Client: The target is a DNA-binding transcriptional ArsR family regulator from Pseudomonadota.

Target sequence: MDTKQTLAALAALAQESRLAVFRLLVQAGPTGLAASKIGEQLAIAPSSLSFHLKELSHAGLIVSRQEGRFVIYSADTGTMHGLIGFLTENCCGGGTC

Starting antibody Fv, numbered sequentially along each chain: VH: EVQLVQSGAEVKKPGSSVKVSCKASGGTFSLSVITWVRQAPGQGLEWMGGILIILGFTHYAQKFQGRVTITADESTSTAYMELSSLRSEDTAVYYCARFDGTVPGEISWGQGTLVTVSS VL: NFMLTQPHSVSESPGKTVTISCTRSSGSFGYNSAAWYQQRPGSAPTTVIYRNSNRASGVPDRFSGSIDSSSNSASLTISGLKTEDEADYYCQSGDVSQKARVFGGGTKLTVL

In silico complex, binder last:
């Protein structure tokens, strides 16, 4: 992950609700969660959540897929591993603390 | 400028647990890696594990897997290391170190916490 | 796991240059970077070098780090030695695939 992608990801996570959404989706793993479930668990209003999901998606932090009538969101595995690598490169040699 | 302040020295009996705290001031705590290192009297440094705070991801040295738990409380900017089933060879000074993930070269060390395990 | 081997001690006169070696038993510094730490007697460690050759904030430029791929070793070089440089120095590296991190045994630098 290049420096510009990393900075965009960090900028997107520099907001309390977006950080909470991203953490929840990381915990959910590849299964992911529908927007209604995310909003329910984090007590975020639907309009605010839609904005946060758009910002996270634009930064490459999350992806979506269609399952029936539901849009399921999950953390982007490549971006997540790249962010981990960036944040740990100065203490862990990249990727591991 | 980041400072790390650790909890005070402790004396423990074999078989008990210890939980050392590491409070950070300054910088962005959530974007940090906190690592834990110990040093037995007269010995070198030994890596125990660490936490990438933003994601809650932990990694532990295999030697300590199952006995060590590293956590962070973002509301107080405090990291913790808990070591269970203590033995006399766990007598050491325990250090935390903070690596700022967004500012290269910004690395801070705590002052150390002496943990003495004796019967 | 792998090991990092350092000389037990080195000594050199003020104003001179010393190099402390750190040899990796397996894996390579090409994939796993080196870090160097200073510990003065009675004090907590401080970081000197991270990612092979980058100085931590506040570290004088007379401290430098390097890698020699042919010998699979890292080196800490201290020029213009000062008496306050007398300390224990530890190298550290990891293995990303094994999620392991290891310190070298440490080197005692005496400035005579």
């Amino acid at each position: 992950m290049d420096t510009k992608q990393t900075l965009a990801a960090l900028a997107a996570l520099a907001q309390e609700s977006r950080l909470a959404v991203f953490r929840l989706l990381v915990q959910a793993g590849p299964t992911g969660l529908a927007a209604s479930k995310i909003g329910e668990q984090l007590a975020i209003a639907p309009s605010s959540l839609s904005f946060h999901l758009k910002e996270l998606s634009h930064a490459g932090l999350i992806v979506s897929r269609q399952e029936g009538r539901f849009v399921i969101y999950s953390a982007d595995t490549g971006t997540m591993h790249g962010l981990i690598g960036f944040l740990t490169e100065n203490c862990c040699g990249g990727g591991t603390c | 400028e980041v400072q790390l302040v650790q909890s005070g020295a402790e004396v423990k009996k074999p078989g008990s647990s210890v939980k050392v705290s590491c409070k950070a001031s300054g910088g962005t705590f959530s974007l940090s890696v906190i690592t834990w290192v110990r040093q037995a009297p007269g010995q070198g440094l030994e890596w125990m594990g660490g936490i990438l705070i933003i994601l809650g991801f932990t990694h532990y040295a295999q030697k300590f897997q199952g006995r060590v738990t590293i956590t962070a409380d973002e509301s107080t900017s405090t990291a913790y290391m808990e070591l269970s089933s203590l033995r006399s060879e766990d007598t050491a000074v325990y250090y935390c170190a903070r690596f700022d993930g967004t500012v290269p070269g910004e690395i801070s060390w705590g002052q150390g916490t002496l943990v003495t395990v004796s019967s | 796991n792998f090991m990092l081997t350092q000389p037990h001690s080195v000594s050199e006169s003020p104003g001179k240059t010393v190099t402390i070696s750190c040899t990796r038993s397996s894996g390579s510094f090409g994939y796993n970077s080196a870090a160097w730490y200073q510990q003065r007697p009675g004090s907590a460690p401080t970081t000197v070098i991270y990612r092979n050759s980058n100085r931590a904030s506040g570290v004088p430029d007379r401290f430098s780090g390097s890698i020699d791929s042919s010998s699979n070793s890292a080196s800490l070089t201290i020029s213009g030695l000062k008496t306050e440089d007398e300390a224990d120095y530890y190298c550290q590296s990891g293995d990303v695939s094994q999620k392991a991190r290891v310190f070298g045994g440490g080197t005692k630098l005496t400035v005579l």

Consultant: All structures and binding outcomes here are computed predictions, with no measurements behind them.

Client: Classify the effect of heavy-chain F57E on binding as increased, decreased or unchanged.

Consultant: Sharply decreased, in the prediction. Heavy-chain F57, in CDR-H2, rests against target V26 and I84, whereas the mutant has no reliable bound arrangement. Burying a carboxylate against those hydrophobic side chains is probably too costly.

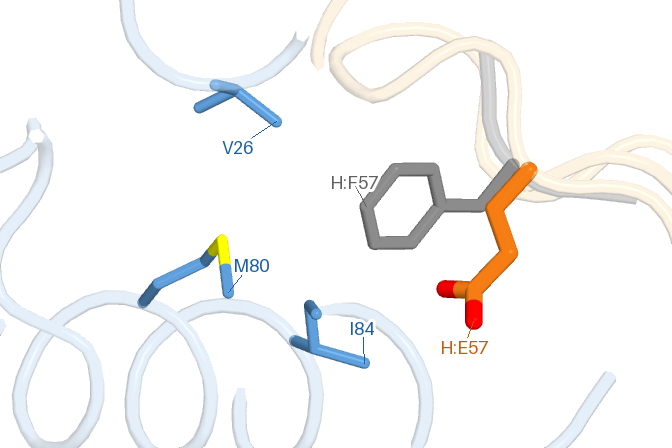
Heavy-chain F57E overlaid on the earlier pose, with the old side chain gray, the new one orange, and target V26, M80 and I84 blue. Throughout, dashed lines are the polar contacts of just the one model drawn; the description keeps to bonds found in a majority of the models.

Client: Is heavy-chain L55M/T102I predicted to improve on the running best?

Consultant: No, it is roughly equal, so the starting design stays. Methionine, another flexible hydrophobic residue, keeps leucine's contacts with target F22 and I84. In CDR-H3, position 102 only grazes target L10 and F86, and isoleucine adds just a brush with L87.

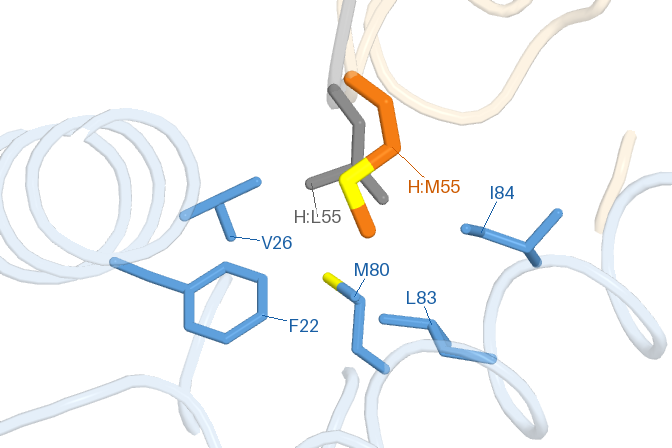
Heavy-chain L55M beside target F22, V26, M80, L83 and I84.

Client: Should heavy-chain G56H be considered a gain-of-binding mutant?

Consultant: Yes, it gains predicted binding and becomes the running best. Glycine has no stable contact, while histidine lies against target R23, plausibly giving the arginine a flat surface to rest on. Elsewhere, light-chain R101 picks up target T96, and light-chain R51 loses its packing against target E89.

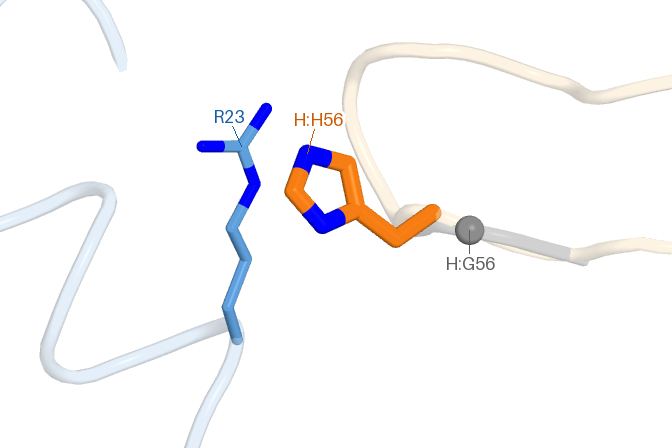
Heavy-chain G56H beside target R23.

Client: How does heavy-chain L52I/F57T/F99K alter the way the binder recognises the target?

Consultant: Predicted recognition worsens greatly. In the running best, heavy-chain L52 meets target I84, L87 and T88, heavy-chain F57 meets target V26 and I84, and heavy-chain F99 meets target C91. The mutant cannot be placed with confidence. Losing two aromatic rings may strip away too much nonpolar surface, though no single mutation can be blamed.

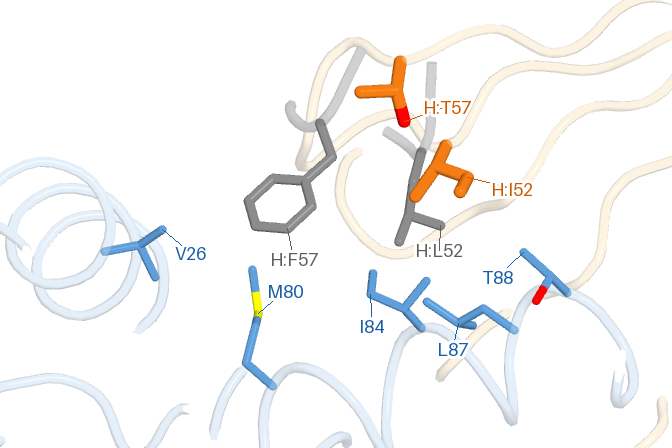
Heavy-chain L52I/F57T with target V26, M80, I84, L87 and T88.

Client: Is binding increased, decreased or unchanged by heavy-chain H56G/F99K/G101I?

Consultant: Greatly decreased, as modelled, with no dependable pose. The mutant gives up the histidine against target R23 and the phenylalanine against target C91, and replaces a glycine that skims target F86 and L87. It shares F99K with the previous mutant, which makes a charge there suspect without isolating it.

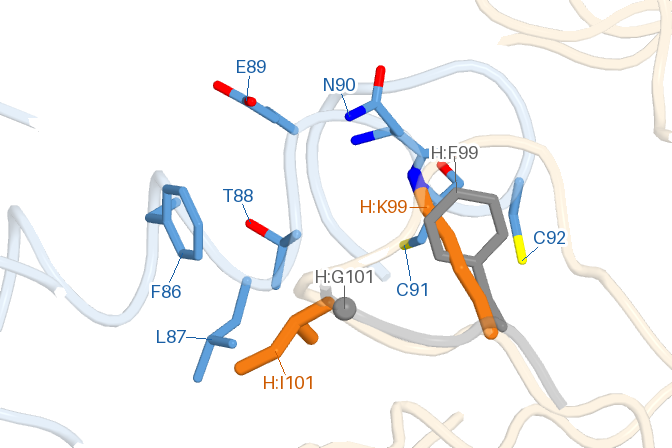
Heavy-chain F99K/G101I overlaid on the earlier pose, along target F86 through C92.

Client: Is heavy-chain D100S with light-chain Y31R/K99H expected to beat the running best?

Consultant: Yes, it is a predicted improvement, and all three mutations carry forward. Heavy-chain 100 and light-chain 31 make no lasting contact before or after, light-chain 99 still only brushes target T96, and light-chain R101 loses its packing against target C92. The contacts do not explain the gain.

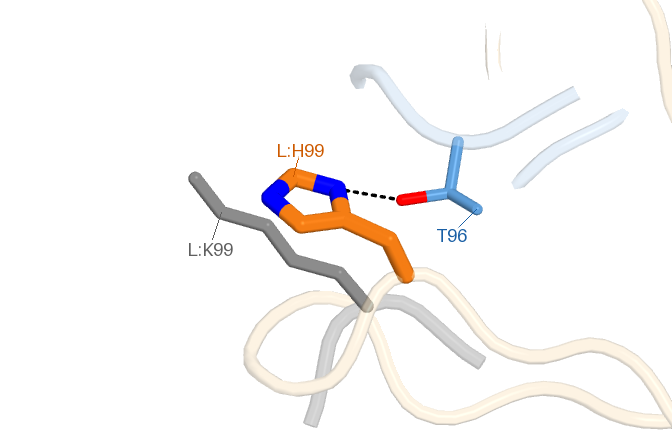
Light-chain K99H near target T96.

Client: Does heavy-chain V33D/L52M/G101D count as a gain-of-binding mutant?

Consultant: No, it loses heavily in predicted binding, and no convincing complex emerges. Heavy-chain V33 normally sits against target C91 and C97, heavy-chain L52 against target I84, L87 and T88, and heavy-chain G101 near target F86 and L87. Two aspartates probably suit this largely nonpolar surface poorly, although the methionine may contribute.

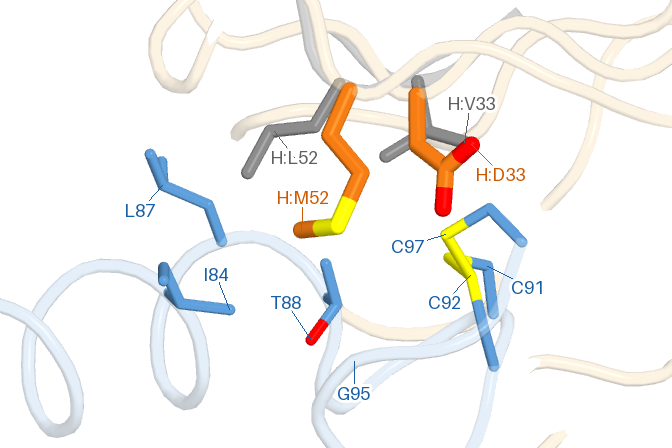
Heavy-chain V33D/L52M overlaid on the earlier pose, with target I84, L87, T88, C91 and C97.

Client: What does light-chain R51Y/H99T do to recognition of the target?

Consultant: Recognition worsens in the model. Light-chain 51 trades target E89 for G93, light-chain 99 loses its faint touch on target T96, and heavy-chain L52 lets go of target T88. Removing a positive charge near the target's glutamate could be part of the cost.

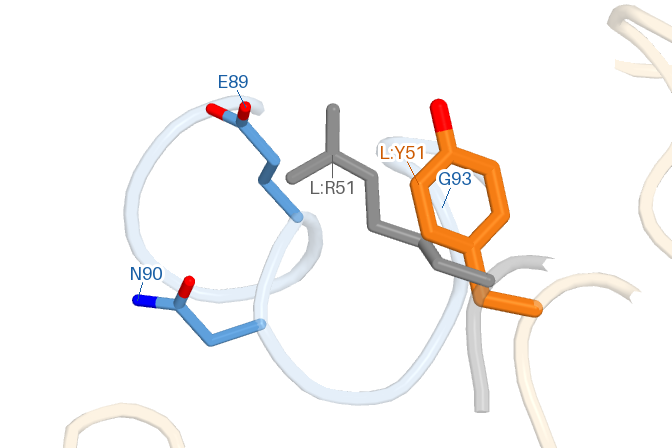
Light-chain R51Y with target E89, N90 and G93.

Client: Classify the effect on binding of heavy-chain L52N with light-chain R51S.

Consultant: Predicted binding is steeply decreased. The leucine covers target I84, L87 and T88, and the arginine reaches target E89; with both replaced, the binder has no credible placement. A polar amide is probably a poor substitute on that hydrophobic stretch of helix, but the two effects cannot be separated.

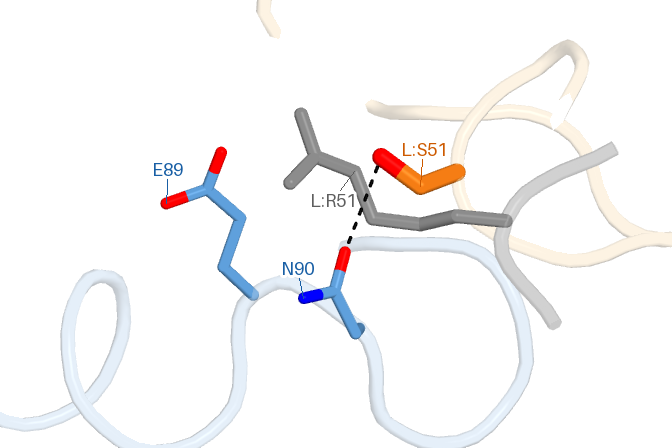
Light-chain R51S near target E89 and N90.

Client: Would heavy-chain L52A with light-chain H99K be an improvement on the running best?

Consultant: No, it is a predicted step backward. Alanine loses the hold on target I84, L87 and T88, and lysine loses the slight touch on target T96. Heavy-chain V33 gains target L87, and light-chain R101 hydrogen bonds to the backbone of target C92, but these apparently fail to make up for the missing bulk.

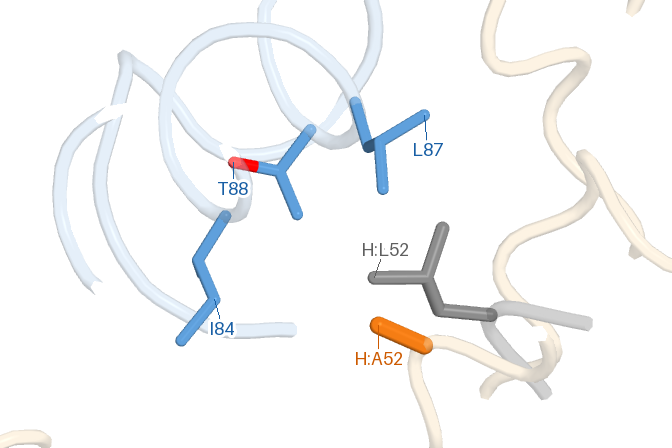
Heavy-chain L52A facing target I84, L87 and T88.

Client: Should heavy-chain I54T be regarded as a gain-of-binding mutation?

Consultant: No, the computed loss of binding is large, and the mutant has no trustworthy pose. Heavy-chain I54 hydrogen bonds to target R23 through its backbone, which threonine could also do. The likelier cause is the smaller, more polar side chain close to target L13 and L19, which isoleucine contacts in the starting design.

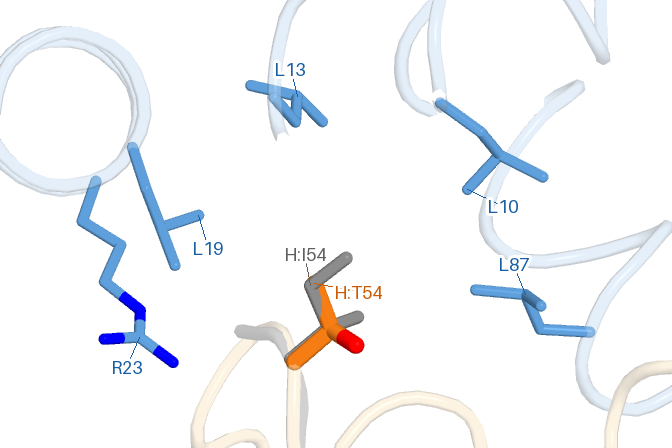
Heavy-chain I54T overlaid on the earlier pose, among target L10, L13, L19, R23 and L87.

Client: How does heavy-chain G101R with light-chain R51K/R101K alter recognition?

Consultant: Predicted recognition is essentially unchanged, so the running best stays. The pose shifts, and the new heavy-chain arginine only skims target L87 and C91. Light-chain 51 moves from target E89 to G94, while light-chain 101 keeps target C97 but drops T96. Heavy-chain W47 loses target C97, heavy-chain F99 gains target C92, and light-chain V96 gains target T96. These exchanges seem to cancel.

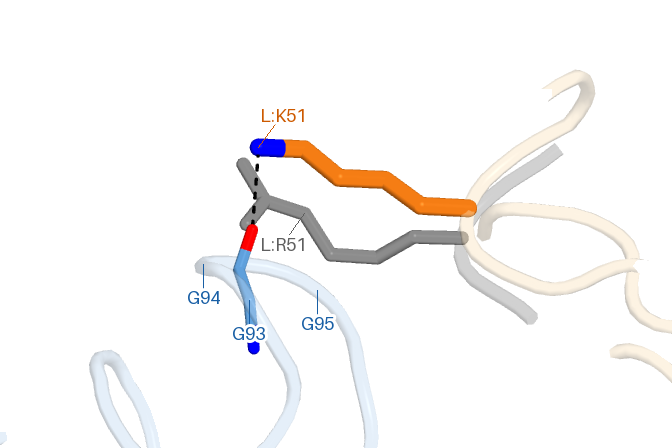
Light-chain R51K near target G93, G94 and G95, with the old binder overlaid on the new pose.

Client: Does heavy-chain I54H/L55N increase binding, decrease it or leave it unchanged?

Consultant: It decreases predicted binding severely. Heavy-chain I54 supplies a backbone hydrogen bond to target R23, and heavy-chain L55 nestles against target F22 and I84. The mutant finds no secure position, probably because this part of CDR-H2 needs to stay hydrophobic.

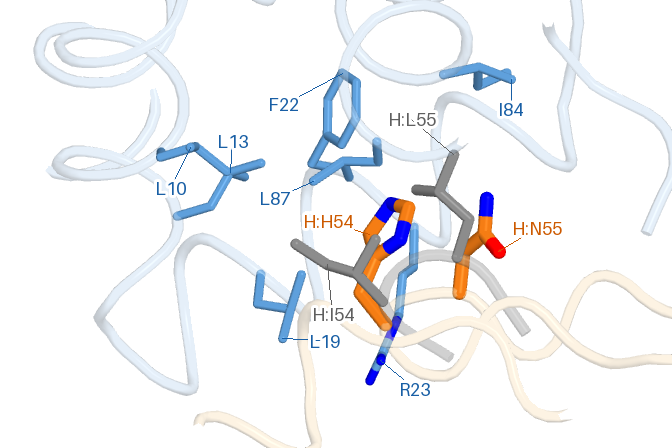
Heavy-chain I54H/L55N overlaid on the earlier pose, with target L13, L19, F22, R23 and I84.

Client: Is heavy-chain H56Q/P104H with light-chain Y50T predicted to improve on the running best?

Consultant: No, it is a step backward. Glutamine keeps target R23 and adds packing and a backbone hydrogen bond with Q27, while heavy-chain F57 gains target H81. However, the other two mutated positions lose target N90, heavy-chain W47 loses target C97, and heavy-chain F99 loses target C91. The losses toward the target's C-terminus appear to outweigh the gains.

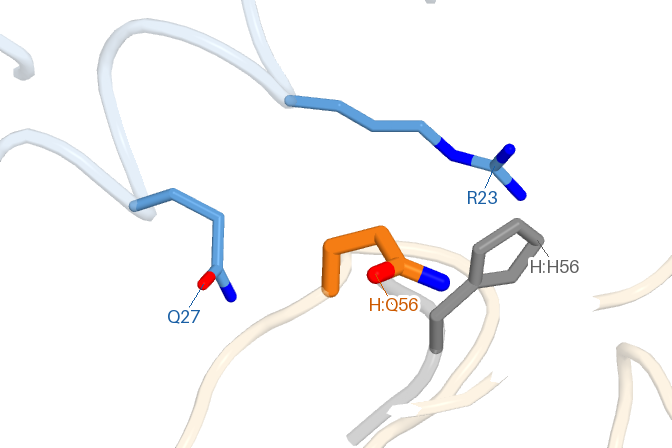
Heavy-chain H56Q beside target R23 and Q27.

Client: Is heavy-chain F99L a gain-of-binding mutation?

Consultant: No, it is predicted to lose binding. Both side chains touch target C91, so the contacts alone do not account for it. The broader aromatic ring may fill the space better.

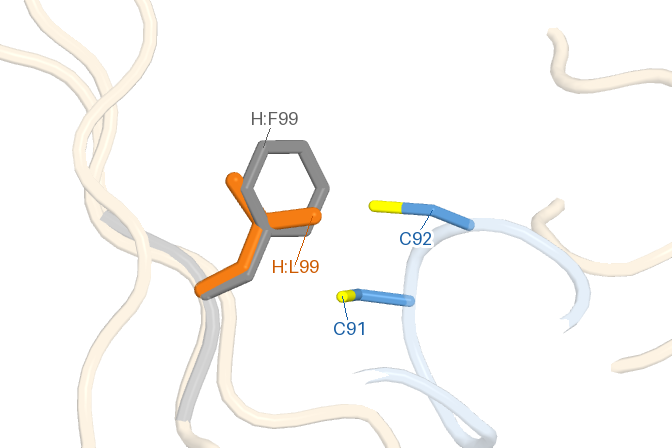
Heavy-chain F99L near target C91 and C92, with the old binder overlaid on the new pose.

Client: How does heavy-chain G50L/P104Q change the way the target is recognised?

Consultant: Modelled recognition worsens. Leucine presses against target C97, which glycine only grazes, and glutamine loses proline's faint contact with target N90. The pose shifts, perhaps because the added bulk displaces the target's tail or the lost proline loosens CDR-H3.

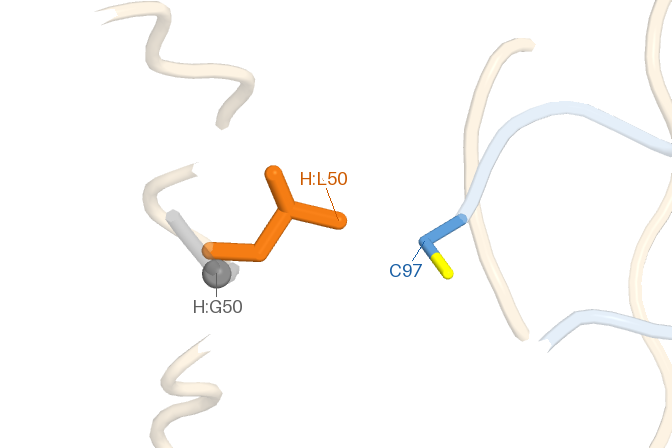
Heavy-chain G50L beside target C97, with the old binder overlaid on the new pose.

Client: Classify the effect on binding of heavy-chain T35S with light-chain H99K.

Consultant: About unchanged, by prediction, and neither mutation is kept. Serine loses a marginal contact with target C97, lysine brushes target T96 as histidine does, and light-chain R101 regains target C92. Such small exchanges seem to matter little.

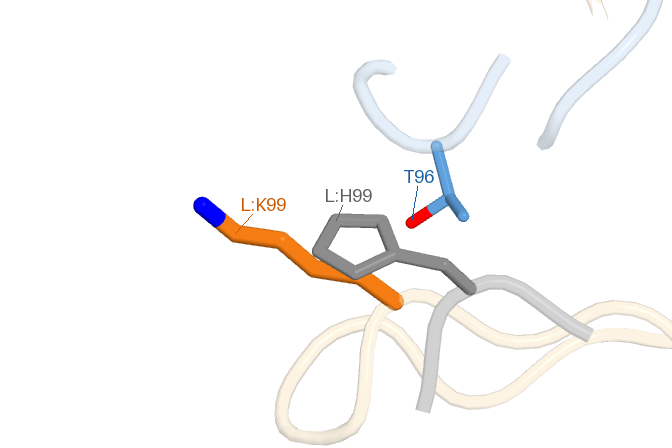
Light-chain H99K near target T96.

Client: Is heavy-chain G101I with light-chain Y50L expected to improve on the running best?

Consultant: Yes, it is a large predicted improvement and becomes the running best. Where glycine skims target F86 and L87, isoleucine settles against L87 and C91. Light-chain 50 gives up target N90 for a slight touch on C91. Heavy-chain H56 gains a backbone hydrogen bond to target Q27, and target T96 gains packing from heavy-chain F57 and a hydrogen bond from heavy-chain H59. Heavy-chain W47 and F99 lose their packing against target C97 and C91, respectively.

The added hydrophobic cover is a plausible cause, but neither mutation is tested alone. G101I also appears in the much poorer heavy-chain H56G/F99K/G101I, so a combination's result need not describe each member.

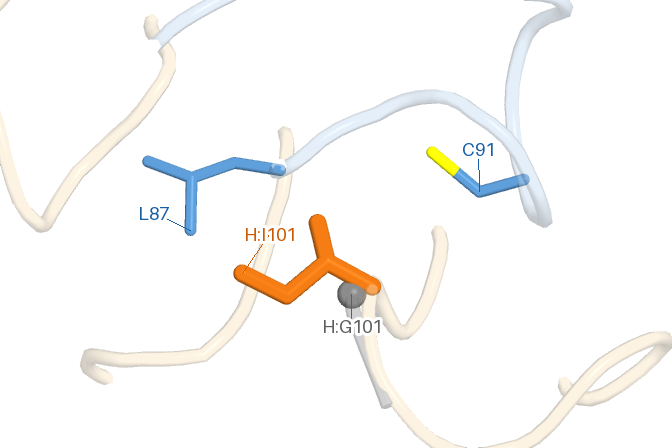
Heavy-chain G101I with target L87 and C91, the old binder overlaid on the new pose.

Client: Which design ranks best overall?

Consultant: That last mutant, whose predicted binding is far better than the starting design's. It carries heavy-chain G56H/D100S/G101I and light-chain Y31R/Y50L/K99H.

Its sequence: VH: EVQLVQSGAEVKKPGSSVKVSCKASGGTFSLSVITWVRQAPGQGLEWMGGILIILHFTHYAQKFQGRVTITADESTSTAYMELSSLRSEDTAVYYCARFSITVPGEISWGQGTLVTVSS VL: NFMLTQPHSVSESPGKTVTISCTRSSGSFGRNSAAWYQQRPGSAPTTVILRNSNRASGVPDRFSGSIDSSSNSASLTISGLKTEDEADYYCQSGDVSQHARVFGGGTKLTVL

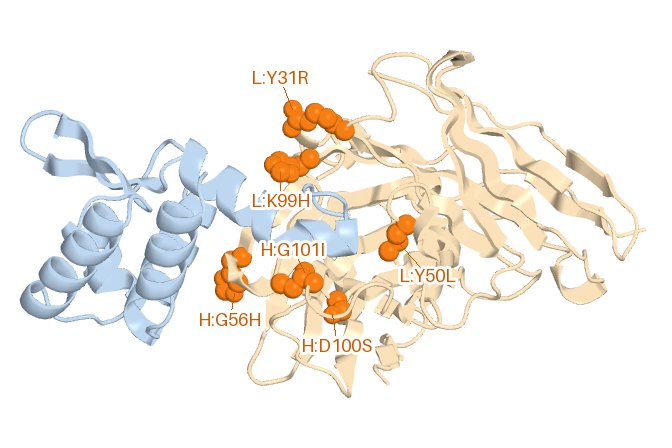
The whole final complex, with the target pale blue, the binder pale orange, and side chains that differ from the start as orange spheres.

Client: What does this target want from a binder?

Consultant: The predictions favor hydrophobic cover for its helices, mainly from the heavy chain: L52 on target I84, L87 and T88; L55 on target F22, L83 and L87; F57 on target V26, M80 and I84; and I101 on target L87 and C91. In that chain they also prefer isoleucine to threonine at 54 and phenylalanine to leucine at 99, while methionine seems tolerated at 55.

Around this core they favor polar partners. Target R23 meets heavy-chain H56, a salt bridge from heavy-chain E74, and the backbones of heavy-chain I53 and I54. Heavy-chain H59 and T35 hydrogen bond to the target's tail at T96 and C97, while light-chain R51 and H99 do so to target N90 and H81.

They argue against charged, polar or much smaller side chains in the hydrophobic part of CDR-H2. Lysine at heavy-chain 99, aspartate at heavy-chain 33 or 101, and bulk at heavy-chain 50 also look unfavorable, though that evidence comes only from combined mutations.